# Shaping a minibinder against a DUF5071 protein

The target was a DUF5071 domain-containing protein from Oxalobacteraceae, possibly represented by a single domain. Its site spanned helices and loops, mixing acidic, polar and aromatic side chains.

Target sequence: MKSALNLLLPRDKHDTDAAEALVALGWEKLERVMPQILEWMQDINWPVAAIFRPFLVAQGARLAPCLKPIFAGDDDIWKYNILAGIVLQSPELASAISAELERLVRSPTSGERQECVTEQAEEILASWTGRPVAAGSGQSVDPR

Starting minibinder, 69 residues: SEEELYRAAQEILASGSDELTPEQQRILAAYYGEGSIMRQFKELGIPPEDRKRLRKIIEEFQRELAAAQ

The predicted pose of the binder on its target:
């Protein structure tokens, strides 16, 4: 059954007033529409995504259940955006999805390798543990 | 436009350089905040290895834009 909050979702990628109103409601009210909000992360640079991203980072580990279906799916660009835009900046969330991060490194699909999802997961695990990127690459390719 | 985006991608790939021309910067900046550039490249048929290179270049450009603010 659709939530009444679906009527409050942004009408388009420029509807930042709607995005601001939604994040002001807080996690408890937004949890039921979180899959719809996460669809706006399919391009992290959309104006509404810029509003949602800091809110999502702030949720920490409780975002993890909402992310697990995305990592189980087949939209590898979306997976990359979630890792690069949210998980990299949220150590508690990275810890909460460590099983998914390890799978992306150990048993990636061909698409996950091609869209740099594996490389991003390796960076997050290294960042979280304080270790460099895998020795097999032997390079510092991330100027961050 | 999609045509401009495709042309910019092909020029970047052909150049072998990570430096973007001012016109390439303008085209990429026009897509900044407007859509998924990487999805557009996939829909336009750019192969995965080329998209990997384009991703690196675009992310560096975006970091430079962010740092300039």
């Amino acid at each position: 059954m659709k939530s009444a909050l679906n009527l409050l979702l942004p009408r388009d990628k420029h509807d930042t007033d709607a995005a601001e109103a939604l994040v002001a409601l807080g996690w408890e009210k937004l949890e039921r529409v979180m899959p719809q909000i996460l669809e706006w992360m399919q391009d992290i640079n959309w104006p509404v995504a810029a509003i949602f991203r800091p809110f999502l980072v702030a949720q920490g580990a409780r975002l993890a259940p909402c992310l697990k279906p995305i990592f189980a799916g087949d939209d590898d660009i979306w997976k990359y955006n979630i890792l690069a835009g949210i998980v990299l900046q949220s150590p508690e969330l990275a810890s909460a999805i460590s099983a998914e991060l390890e799978r992306l490194v150990r048993s990636p699909t061909s698409g996950e390798r091609q869209e740099c999802v594996t490389e991003q997961a390796e960076e997050i695990l290294a960042s979280w543990t304080g270790r460099p990127v895998a020795a097999g690459s032997g390079q510092s390719v991330d100027p961050r | 436009s999609e045509e401009e985006l495709y042309r910019a991608a092909q020029e970047i790939l052909a150049s072998g350089s990570d430096e973007l021309t001012p016109e390439q910067q303008r085209i990429l900046a026009a897509y900044y905040g407007e859509g998924s550039i990487m999805r557009q490249f996939k829909e336009l048929g750019i192969p995965p290895e080329d998209r990997k290179r384009l991703r690196k270049i675009i992310e560096e450009f975006q970091r430079e834009l962010a740092a300039a603010q």

Nothing was measured in a lab: all structures were computed, and each effect was judged from the predicted interface. Each variant was built on the best design so far and compared with it.

## Binder helices 2 to 4 and the target's loops

The first variant combined G33V in binder helix 2 with R51Y in helix 4. The starting design had no reliable placement on the target, so neither residue had assignable contacts. The variant was predicted to perform worse than the start. It could not be placed either, leaving the decline unexplained.

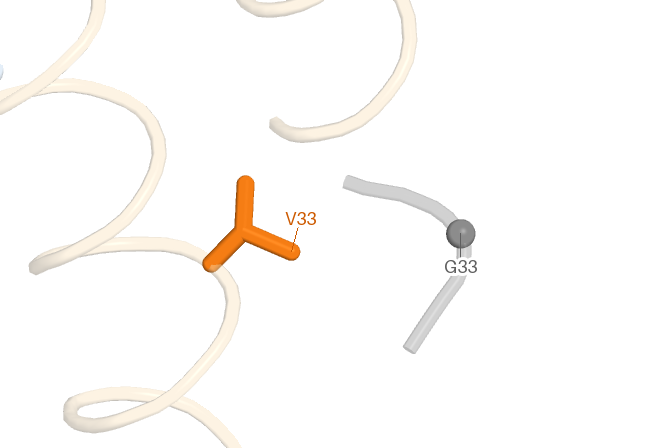
G33V, with the old binder laid onto the new pose and no target residue near enough to draw; close-ups show old side chains in gray, new ones in orange and target residues in blue. Throughout, dashed lines are the polar contacts of just the one model drawn; the text counts only contacts that most of the models share.

R39M replaced a helix 3 arginine whose partners were likewise undefined. With this swap, the binder was expected to bind less avidly. Methionine removed a positive charge, but the pose remained too uncertain to reveal a cause.

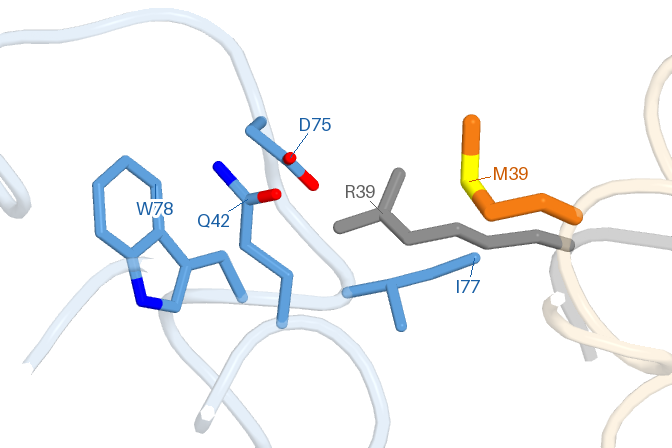
R39M beside target Q42, D75, I77 and W78.

L5I in helix 1 came with I37F in helix 3, again with no earlier contacts to consult. The prediction, in short, was better binding. The binder now had a credible pose, with F37 grazing target N45 and I5 making no lasting contact. Neither swap could be credited alone, and both were carried forward.

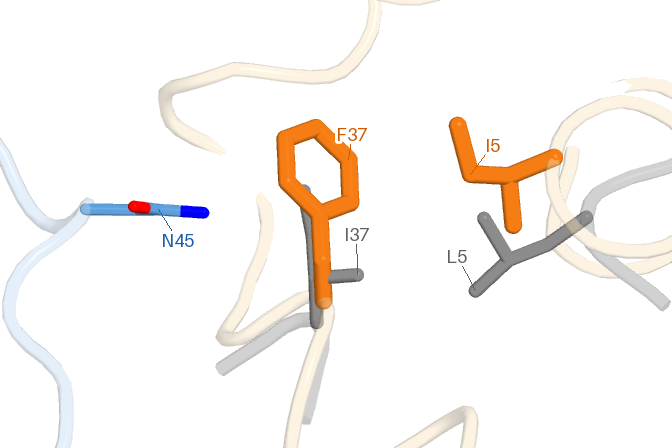
I37F and L5I, with target N45.

E34Y and E59D changed two binder glutamates. E34 in helix 2 had formed a salt bridge with target K13, while E59 in helix 4 hydrogen-bonded to and rested against target Y80. What the pair did was reduce predicted binding. Y34 made a backbone hydrogen bond to K13, and D59 hardly reached Y80. The lost charge pair, the shorter side chain or both may have been responsible.

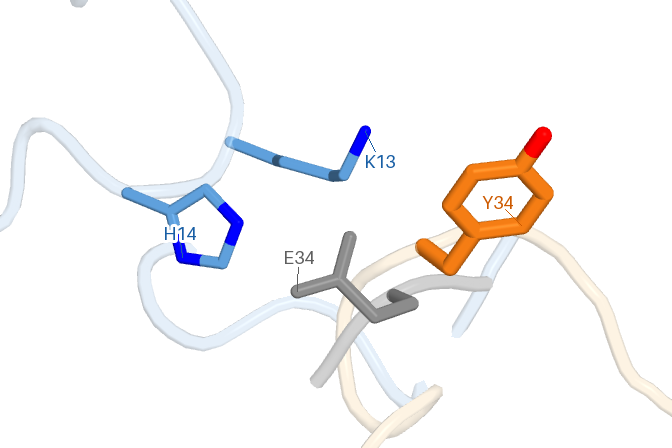
E34Y beside target K13 and H14.

Y32R replaced a helix 2 tyrosine that lay against target N45. Once the binder took on this swap, its modelled engagement was impaired. Arginine only brushed N45, suggesting that a flat ring offered a better packing surface than a flexible, charged chain.

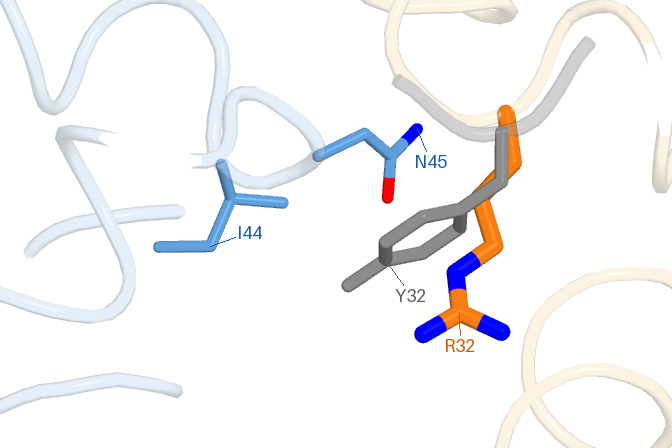
Y32R beside target I44 and N45.

G35I altered the loop after helix 2, where glycine made a backbone hydrogen bond to target N45. The variant was expected to bind more tightly than the best design so far, and it was kept. I35 made the same bond, so the contacts did not explain the gain. A branched residue may have steadied a loop that glycine left flexible.

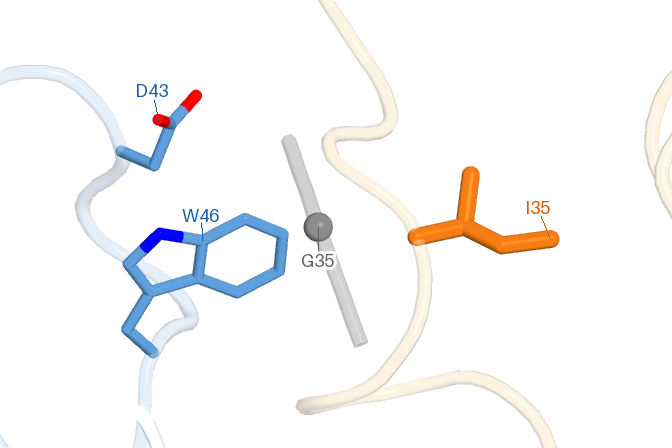
G35I beside target D43 and W46.

## Around target K13 and H14

In the updated design, binder E34 made a backbone hydrogen bond to target K13 and a hydrogen bond to target H14. The E34H variant was predicted to perform far worse against the target. No dependable pose remained, perhaps because histidine could not stand in for a carboxylate beside lysine and histidine.

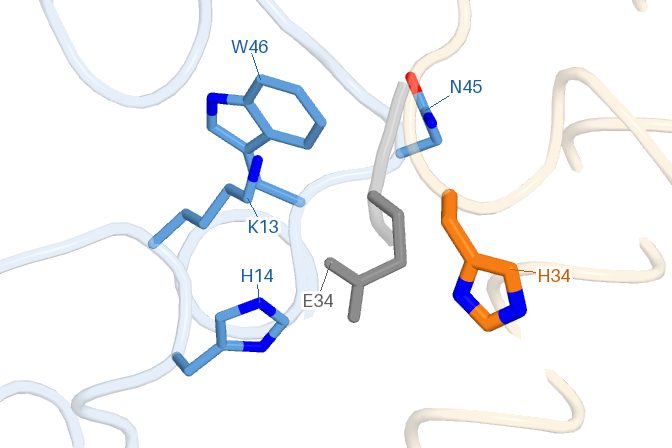
E34H laid onto the earlier pose, with target K13, H14, N45 and W46.

E34A cut the same glutamate, the partner of K13 and H14, back to a methyl group. With it, the binder was expected to bind far less avidly. Alanine held no stable contact, and the salt bridge from binder K42 to target E115 also disappeared. The glutamate therefore seemed to help position the wider interface.

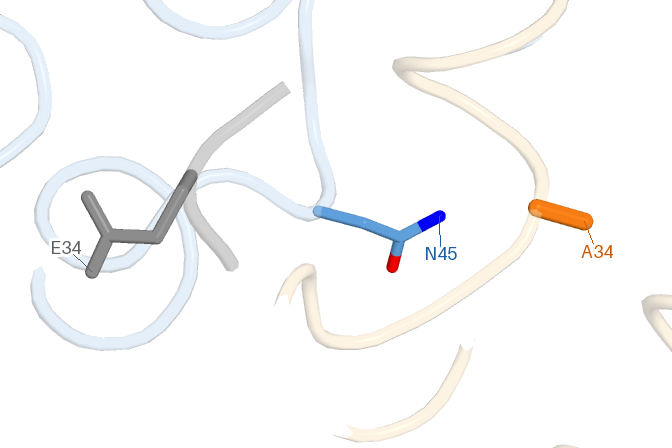
E34A, with the old binder laid onto the new pose and target N45 drawn.

## Binder helices 3 and 4 and their adjoining loops

E34K, R39M, R55K and E59L came together. Binder E34 had engaged target K13 and H14, and binder E59 target Y80. Binder R39 had formed salt bridges with target D43 and D75, bonded to the Q42 backbone, and leaned on Q42 and I77. Binder R55 had rested on target Y80 and held target E115 through both charge and a bond to its backbone. In brief, the forecast was much worse binding. The variant could not be placed reliably, plausibly because several charge matches vanished at once.

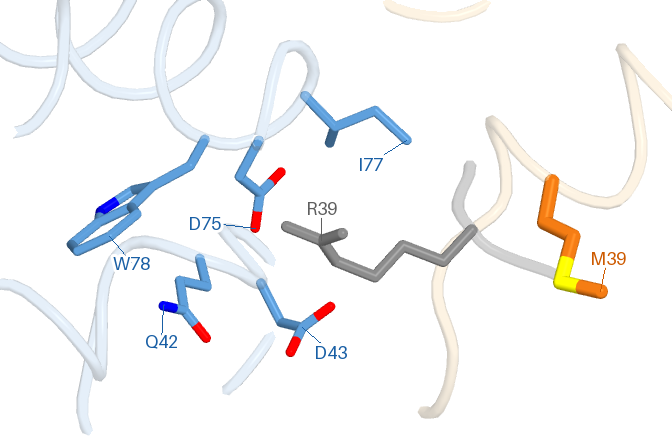
R39M laid onto the earlier pose, with target Q42, D43, D75, I77 and W78.

Q40Y in helix 3 and E64Q in helix 4 changed residues with no persistent target contact. Their joint effect was to boost predicted binding, and both were retained. Neither new residue engaged the target, so any benefit was presumably indirect.

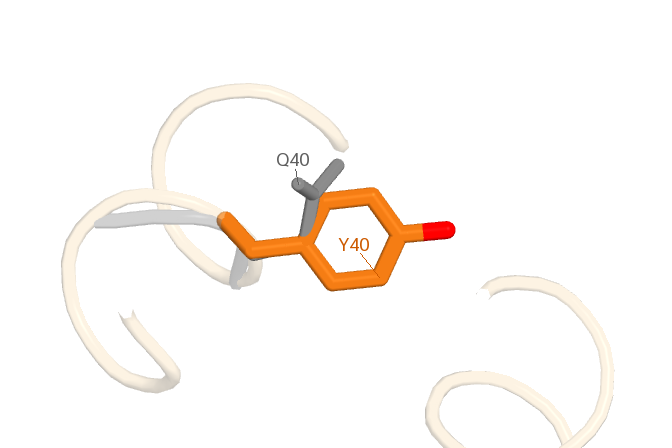
Q40Y, with no target residue near enough to draw.

E60R reversed a charge on helix 4 at a position lacking a regular target partner. With this swap, engagement was predicted to be preserved. Arginine found no partner either, which probably explained the indifference, and E60 stayed.

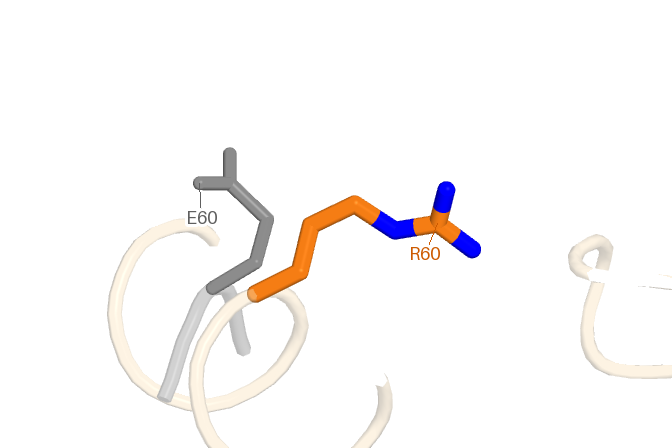
E60R, with no target residue close enough to show.

S36L replaced a binder loop serine that hydrogen-bonded to target D43 and nestled against target W46. The variant was expected to bind far more weakly than the best design so far. It had no trustworthy pose. Leucine lacked the hydroxyl for that bond and may also have been too bulky.

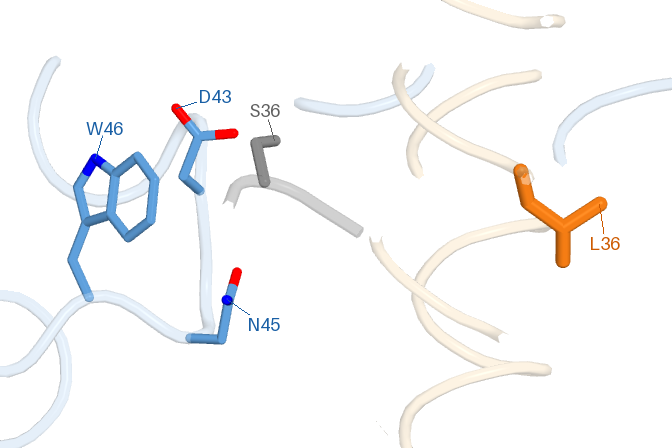
S36L laid onto the earlier pose, with target D43, N45 and W46.

E59K reversed the charge of the binder glutamate that bonded to and lay against target Y80. This variant performed far worse in the prediction. K59 formed a salt bridge with target E123, and the binder shifted. Its I35 gained packing against target I44 and A84, and its S36 a backbone bond to N45, but its Y32 stopped packing against N45 and its E34 lost K13 and H14. The new contacts apparently did not repay those losses.

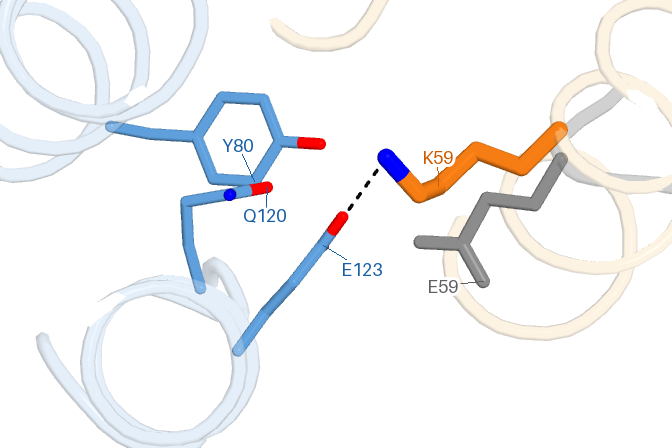
E59K, with the old binder laid onto the new pose and target Y80, Q120 and E123 drawn.

## Target N45 and the surface facing helix 4

F37P replaced the binder phenylalanine that lightly touched target N45. With proline there, the binder was expected to bind much less avidly. Its placement became uncertain. So faint a contact hardly explained this; more likely, proline disturbed the local backbone or removed support that the ring had provided.

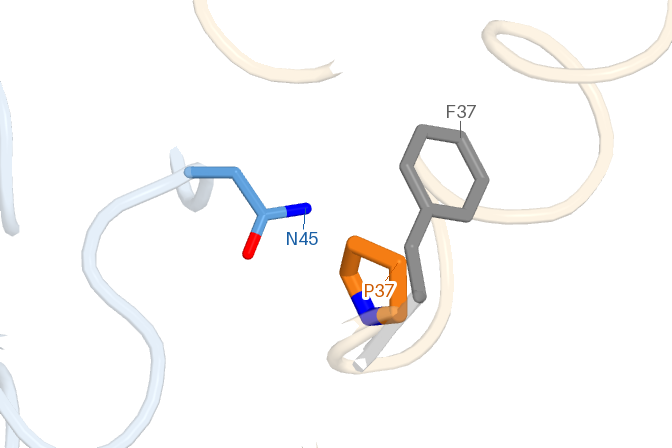
F37P beside target N45.

F37L was paired with R51Y. Binder F37 had grazed target N45, and binder R51 had formed a salt bridge with target E115. The short version was far worse predicted binding. No convincing pose emerged. Losing the salt bridge was a plausible cause, though losing the ring at position 37 could also have mattered.

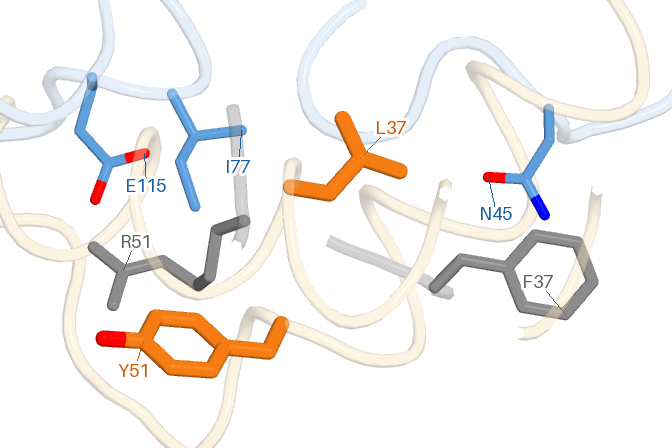
R51Y and F37L laid onto the earlier pose, with target N45, I77 and E115.

R7Q, F37Y, L44Q and K56R were spread over helices 1, 3 and 4. Of the old residues, only F37 had even a marginal target contact, with N45. Together the swaps boosted computed binding, and all were carried forward. Y37 still just skimmed N45 and the others found no stable partners, so the contacts left the gain unexplained.

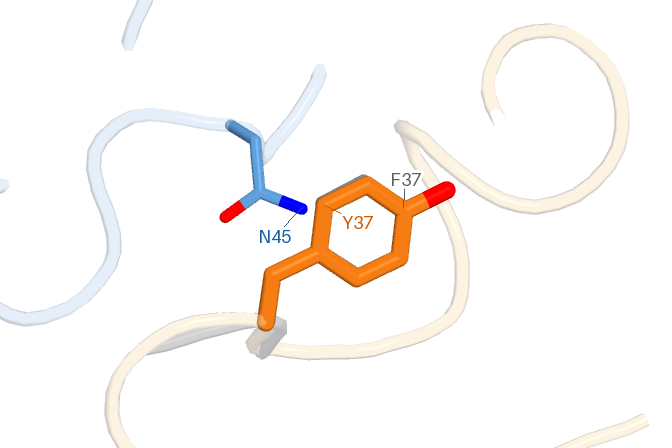
F37Y beside target N45.

Y32L came with P47A, P48A and E60P. Binder Y32 had packed against target N45 and made a backbone bond to it, binder P48 had rested on target Q114, and the other two had no lasting contacts. With these swaps, modelled engagement was severely impaired. The pose moved, L32 and A48 scarcely reached the former partners, and A47 and P60 gained none. Reduced packing, or a proline disrupting helix 4, may have contributed.

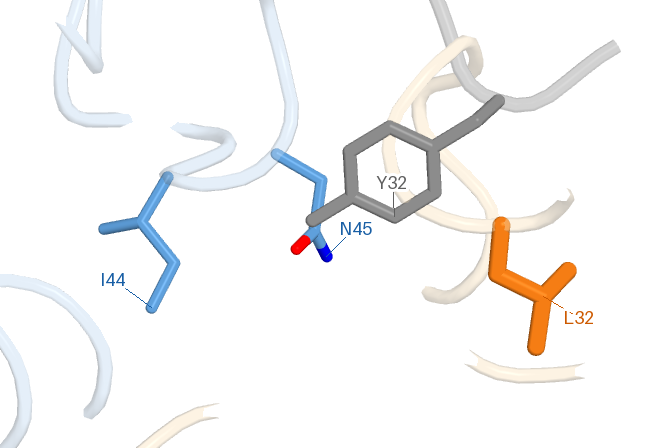
Y32L beside target I44 and N45.

Y37L, R39Y, R55N and E59I changed the binder's light contact with target N45, its arginine network around D43 and D75, and its hold on Y80 and E115. The variant was expected to bind far more weakly than the best design so far. No reliable pose survived. Losing both arginines opposite acidic residues was a likely factor, although no swap was isolated.

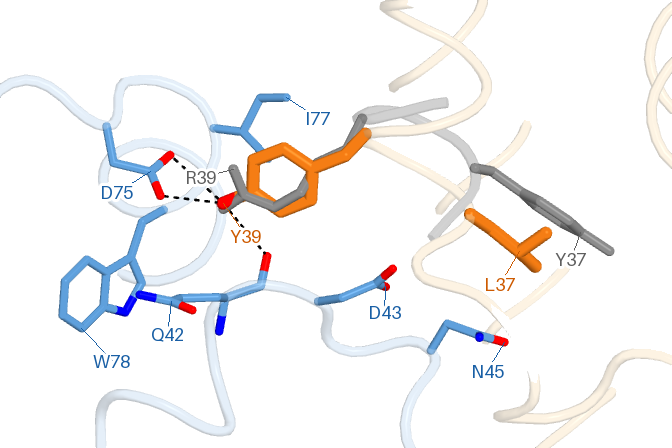
R39Y and Y37L laid onto the earlier pose, with target Q42, D43, N45, D75, I77 and W78.

## The interface as a whole

The best design overall carried L5I, R7Q, G35I, I37Y (by way of phenylalanine), Q40Y, L44Q, K56R and E64Q. It was predicted to bind far better than the start, with a confidently modelled interface.

Final sequence: SEEEIYQAAQEILASGSDELTPEQQRILAAYYGEISYMRYFKEQGIPPEDRKRLRRIIEEFQRQLAAAQ

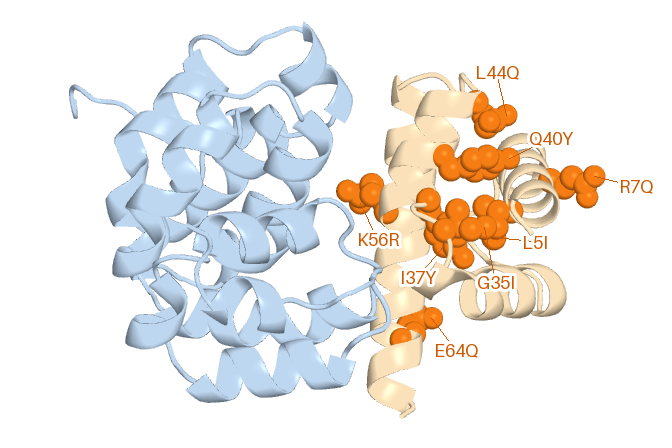
The final complex, with the target in pale blue, the binder in pale orange and side chains that differ from the start as orange spheres.

The predictions favored positive binder side chains facing the target's acids: R39 at D43 and D75, K42, R51 and R55 at E115, and K52 at E119. They also favored glutamate at binder position 34, beside target K13 and H14, and at 59, against target Y80. Near the target's D43 to W46 loop, they preferred tyrosine at binder position 32, isoleucine over glycine at 35, and a small hydrogen-bonding serine at 36. An aromatic ring at 37 accompanied improvements, though always alongside other swaps.

The changes to avoid, by these predictions, were replacing either contacting glutamate, stripping the interface arginines, and putting a bulky hydrophobic residue at 36 or proline at 37.